A histidine supplies the only aromatic ring on the patch of protein we are looking at, a helical surface edged by a loop of leucine and glycines. Our target is a fructose subfamily IIA component of the PTS system, from Chloroflexota, or possibly one domain of it.

Target sequence: MIGIVLVSHGALAEGLKNAAEMIIGPQERLIAIGMPPQADLATLRHEIEAALLQVGDQEGALVLVDILGGSPANIGLHLAKSGTEVICGTNLPMLLEMLTQRENSTLQELASLAVQTAREGVIRLSGQPADEDE

We start from this 72-residue minibinder: SMEEEIKRQIDEKVDGFFREAAGLPRREKLKLLLRLQLELKDLLDAHPEYFDAVFGYYDRRMQAAAAEVDAN

A model of the two together, with the target as the first chain:
């Protein structure tokens, strides 16, 4: 089972984990890390490293972060050298797809699917015509 | 020192980002930010024995660049 570590500014990561578990039930090998204001960089790096060990990295791990260029992304990209994929721009559709498909997919397949489902999960419900074929 | 040289190269690339990004829409700044991230990753990967010494500086400069994407 591929592990998942969510890392965000503030409480976003925990909120995403809680919302996902409300929808599909408790999940194993899923850890959320929130970065507080004025976070210590070394502490954050150690927390992410520890989380990667806890979720089990033998089959690979996903690090799902909020934005490009933040400390979670910078640390995660450095750690990707050990068979970890890093995706920024995390949303709830992405997380739900990763959690439901991770037993049936390789790490590389999940990384591609994460980008696809994040984009496809953002849907303008208002103002669409009733005809779905267009 | 090599640490100082690596930091100067980080600054060169980050300053290039700020010059090129000035006045662009957010979406175009994001493309430049990704290019910067990958260039700096390559730079740090070329000097692994200095990684711990320069990572804090790299991270702060990347955060400054990321903040430019959200500037008005």

The structures here are predicted, and every outcome is computed from their interfaces rather than measured. The binder meets the target with its second and third helices, and each mutant makes one substitution in the running best.

## Mutant 1: D59L

Binder Asp59, on helix 3, rests against target Leu41 and hydrogen-bonds to Ser71 and Asn74. Leucine here is strongly disfavored by the calculation. No reliable pose emerges, probably because leucine cannot make those bonds.

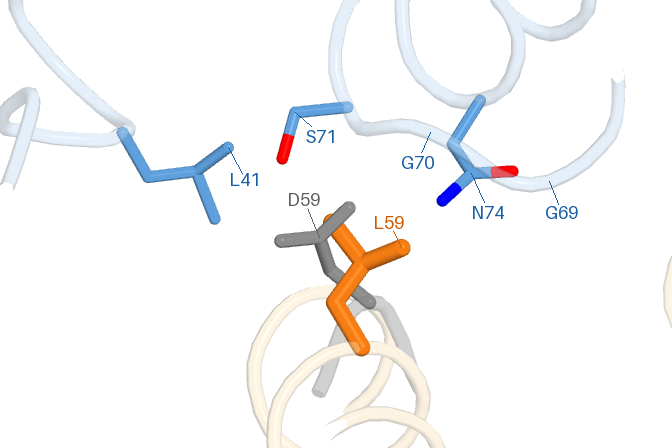
D59L is laid onto the earlier pose near target Leu41, Ser71 and Asn74, with the old side chain gray, the new one orange and target residues blue. Here and below, any dashes link polar atoms that lie close in one sampled model; the discussion ignores those that don't recur across predictions.

## Mutant 2: L38F

On helix 2, binder Leu38 has no lasting contact with the target. Phenylalanine leaves predicted binding about the same. Binder Tyr58 gains a hydrogen bond to target Asn74, but the new ring seems to lie outside the interface, and leucine stays.

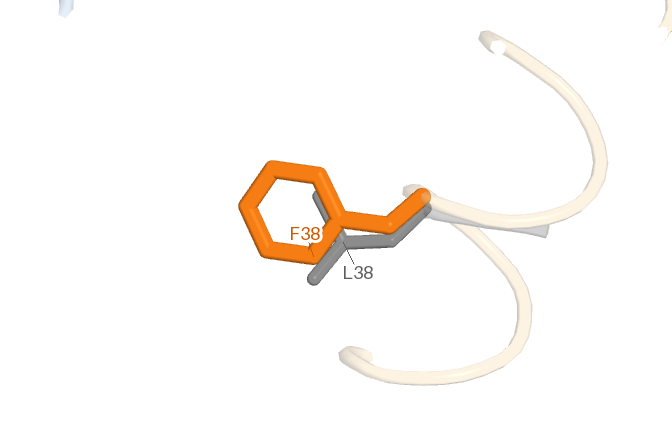
L38F is shown with no target residue close enough to draw.

## Mutant 3: Q37A

Next door, binder Gln37 lies against target Leu77. Trimming it to alanine brings a large predicted loss. The binder cannot be placed confidently, which suggests that glutamine's reach matters.

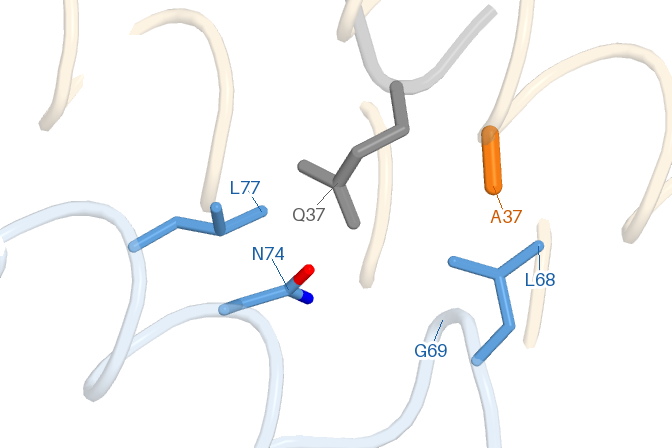
Q37A appears with target Leu68, Gly69, Asn74 and Leu77.

## Mutant 4: K41W

A turn along helix 2, binder Lys41 also touches target Leu77. With tryptophan, the design is predicted to bind far more weakly. Its pose is uncertain, but a rigid double ring may not fit where a flexible chain does.

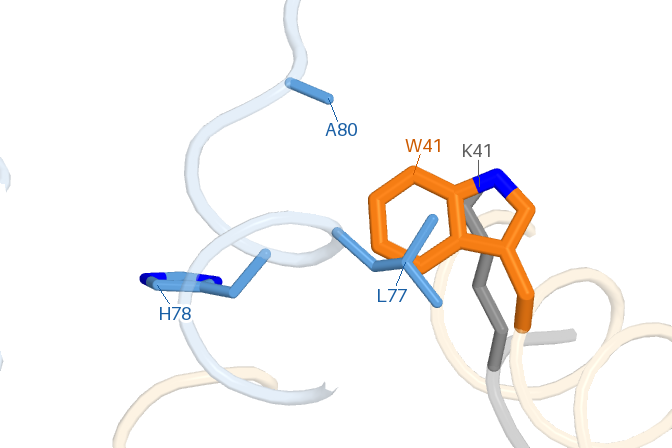
K41W is shown beside target Leu77, His78 and Ala80.

## Mutant 5: Y58L

Back on helix 3, binder Tyr58 leans on target Asn74. The calculation is essentially indifferent to leucine, so we keep tyrosine. Leucine only grazes target His78, but contacts elsewhere may compensate: binder Gln37 hydrogen-bonds to target Asn74, while binder Leu44 and Phe51 meet target His78 and Arg45, respectively.

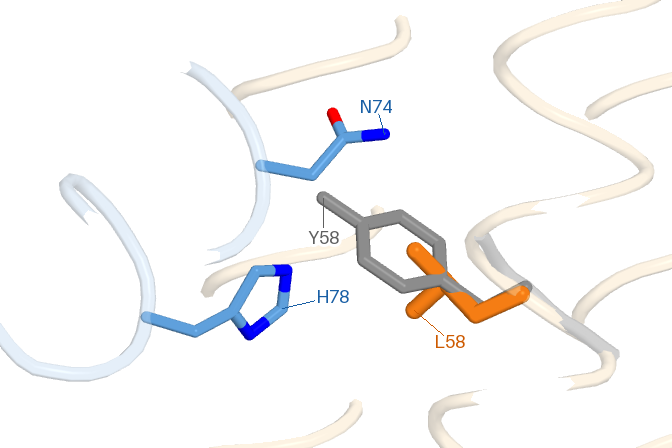
Y58L appears with target Asn74 and His78.

## Mutant 6: Q63N

Binder Gln63, on helix 3, hydrogen-bonds to target Ser71. Asparagine, one carbon shorter, gives a large predicted gain, and this becomes the running best. The bond to Ser71 persists, so the contacts alone don't explain it. Perhaps the shorter amide gives up less freedom on binding.

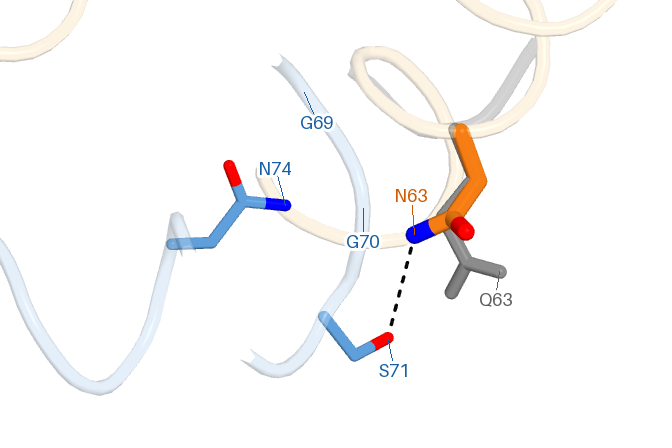
Q63N is shown near target Gly69, Gly70, Ser71 and Asn74.

## Mutant 7: D70Y

Toward the end of helix 3, binder Asp70 has no regular partner on the target. Tyrosine makes no appreciable difference to the prediction. It reaches target Ile67, apparently too peripheral a contact to matter, and is not carried forward.

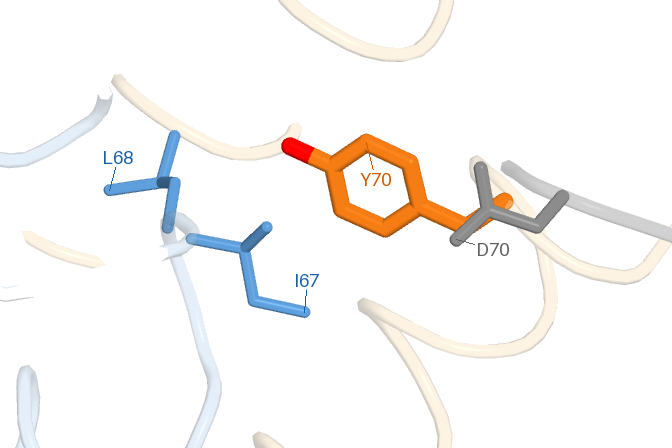
D70Y appears beside target Ile67 and Leu68.

## Mutant 8: F51L

At the other end of that helix, binder Phe51 sits against target His78. The leucine mutant is predicted to bind much more tightly, so Leu51 joins Asn63 in the running best. It keeps the histidine contact, and binder Phe55 now reaches His78 too. The smaller side chain plausibly lets that neighboring ring settle closer.

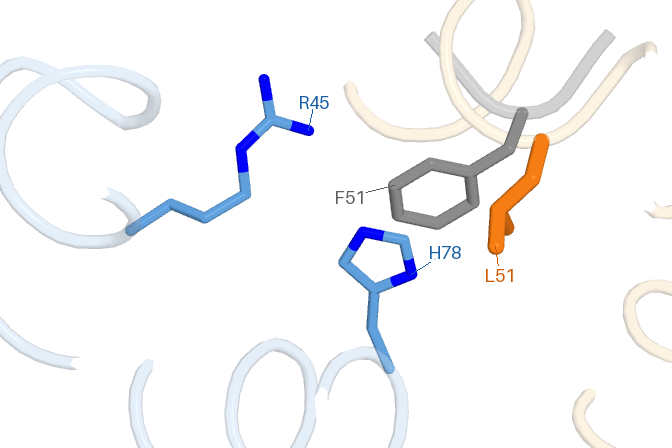
F51L is shown with target Arg45 and His78.

## Mutant 9: F55L

Now take binder Phe55 itself, on helix 3, spanning target Leu41, Asn74, Ile75 and His78. The calculation strongly disfavors leucine. Of those contacts only His78 remains, and a new hydrogen bond from binder Gln37 to target Asn74 apparently cannot replace the ring's coverage.

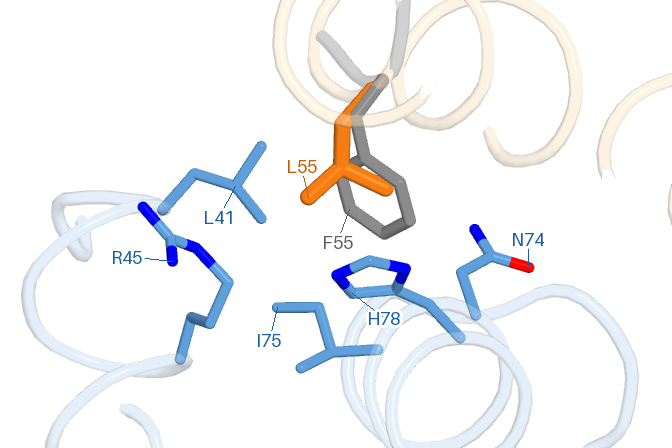
F55L appears among target Leu41, Arg45, Asn74, Ile75 and His78.

## Mutant 10: L33M

From helix 2, binder Leu33 meets Leu68 in the target's loop. A large predicted loss follows its replacement by methionine. Leu68 is still touched, leaving no obvious explanation, though a more flexible chain may fit less snugly.

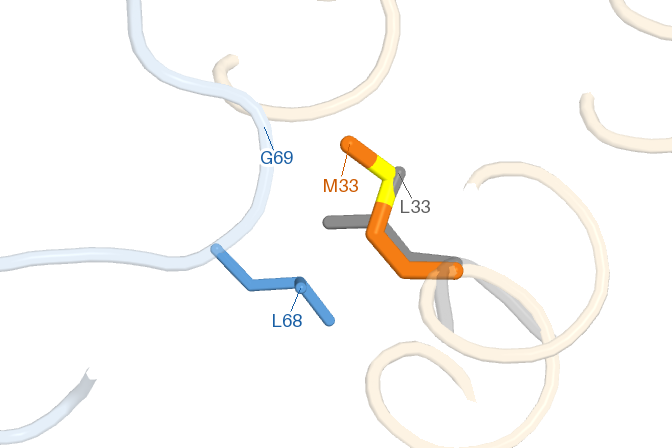
L33M is shown beside target Leu68 and Gly69.

## Mutant 11: F55H

We return to binder Phe55, lying across target Leu41, Asn74, Ile75 and His78. With histidine, predicted binding is far weaker. No dependable pose is found, and a smaller, polar ring probably suits the hydrophobic Leu41 and Ile75 poorly.

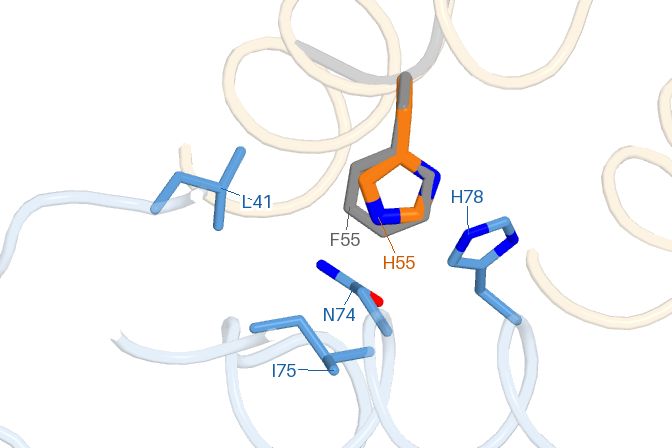
F55H is laid onto the earlier pose among target Leu41, Asn74, Ile75 and His78.

## Mutant 12: F55S

Serine now replaces binder Phe55 over the same patch. This substitution is heavily disfavored by the calculation. Serine merely brushes target Arg45, presumably leaving the hydrophobic surface uncovered.

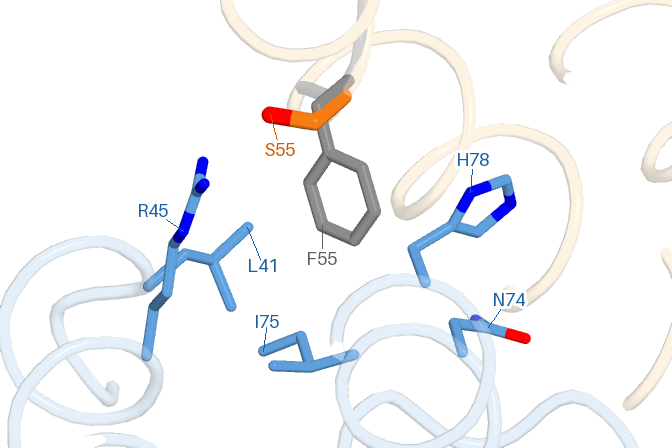
F55S appears with target Leu41, Arg45, Asn74, Ile75 and His78.

## Mutant 13: Y58F

Here binder Tyr58, which rests on target Asn74, loses just its hydroxyl. The result is a predicted loss. Phenylalanine touches target Asn74 and His78, and binder Asn63 gains a hydrogen bond to the backbone of target Gly69. Those contacts don't explain the loss, and neither does the hydroxyl alone, since leucine is tolerated in the starting design.

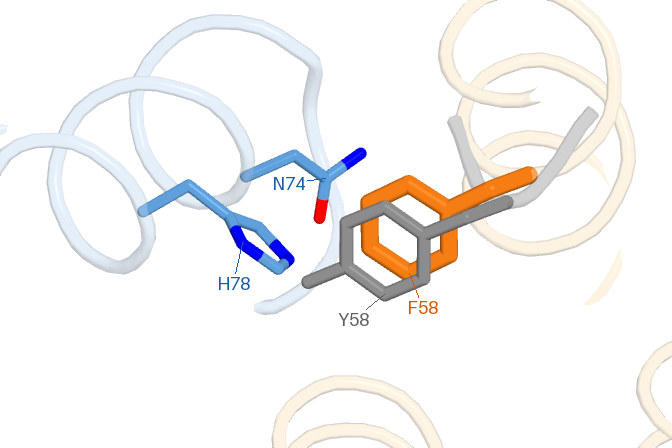
Y58F is shown near target Asn74 and His78.

## Mutant 14: L33V

Binder Leu33, the partner of target Leu68, is shortened to valine. This mutant is predicted to bind more weakly. The contact survives, although valine may fill the space less well.

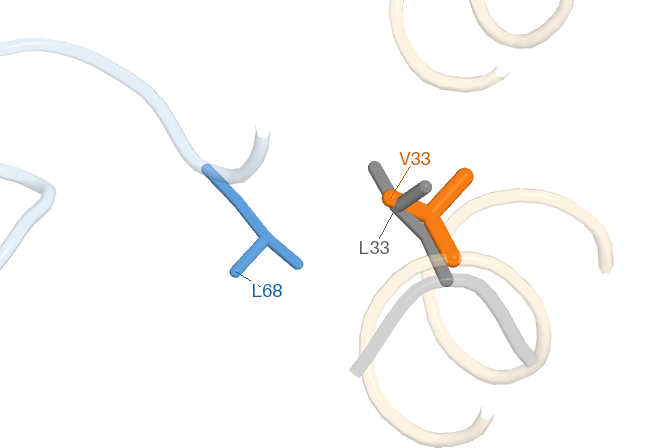
L33V appears beside target Leu68.

## Mutant 15: L33F

What about phenylalanine where binder Leu33 meets target Leu68? The predicted loss is large. The ring touches target Leu68 and Gly69, binder Leu30 reaches Leu68, and binder Asn63 hydrogen-bonds to the Gly69 backbone. But binder Leu34 and Gln37 lose Leu68, and binder Lys41 loses target Leu77, suggesting that the bulk shifts helix 2.

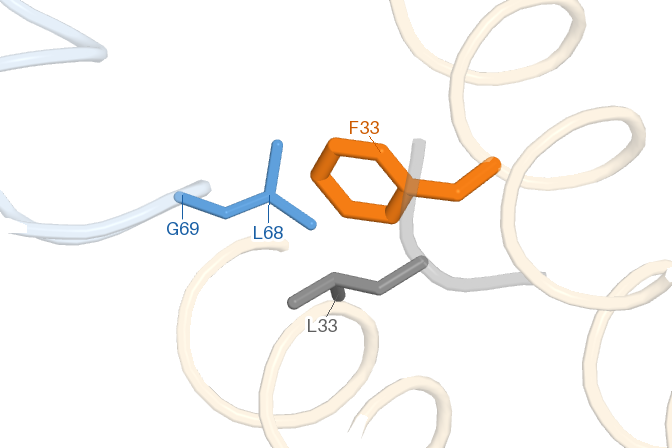
L33F is shown with target Leu68 and Gly69.

## Mutant 16: L30F

A turn earlier on helix 2, binder Leu30 only skims target Leu68. Phenylalanine is disfavored by the calculation. Yet it settles against Leu68, binder Gln37 hydrogen-bonds to target Asn74 and the Gly69 backbone, and binder Lys41 meets target His78. These added contacts leave the loss unexplained.

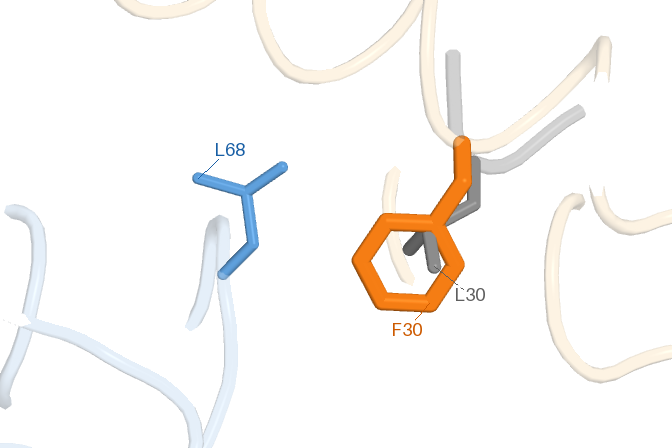
L30F appears next to target Leu68.

## Mutant 17: L51H

Binder Leu51, against target His78, becomes a histidine itself. Much weaker binding is predicted. The new ring both touches and hydrogen-bonds to His78, but that bond may not repay the cost of taking a polar side chain out of water.

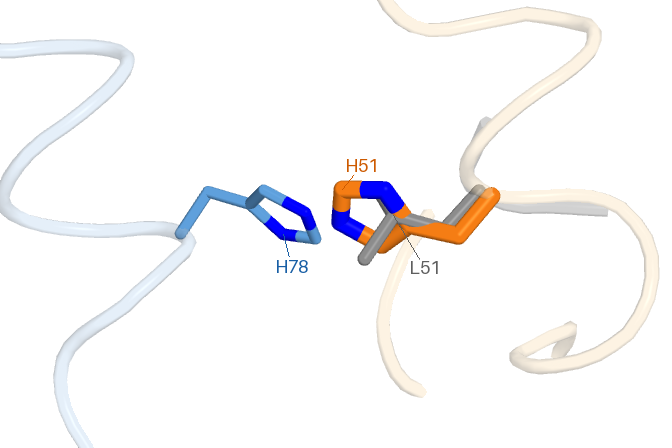
L51H is shown beside target His78.

## What this target wants

The overall best carries Q63N and F51L and is predicted to bind far more tightly than the starting design, with a confidently modelled interface.

Final sequence: SMEEEIKRQIDEKVDGFFREAAGLPRREKLKLLLRLQLELKDLLDAHPEYLDAVFGYYDRRMNAAAAEVDAN

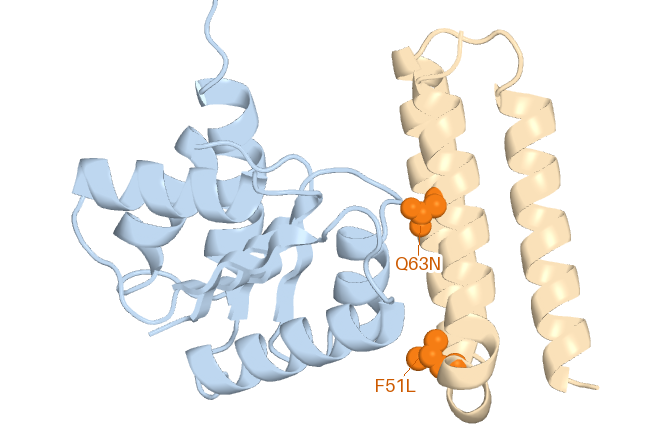
The whole final complex shows the target in pale blue and the binder in pale orange, with the F51L and Q63N side chains as orange spheres.

So what do the predictions favor? On binder helix 3, they favor a broad hydrophobic ring at position 55, covering target Leu41, Asn74, Ile75 and His78, with leucine at 51 beside the histidine. They also favor short polar side chains: binder Asp59 bonding to target Ser71 and Asn74, and binder Asn63 to Ser71. At binder position 58, tyrosine is preferred to phenylalanine.

On helix 2, they favor binder Leu33 against target Leu68, and the long, flexible Gln37 and Lys41 against target Leu77. The model also keeps a salt bridge from binder Asp52 to target Arg45, along with packing by binder Leu34, Met62 and Ala66, though no mutant tests these.

The predictions argue against smaller or polar residues at binder position 55, removing the hydrogen bonds at 59, shortening 37, reshaping 33, or putting rings at 30, 41 or 51. Above all, an extra contact does not guarantee a predicted gain. Both substitutions we keep make a side chain smaller while preserving its partner on the target.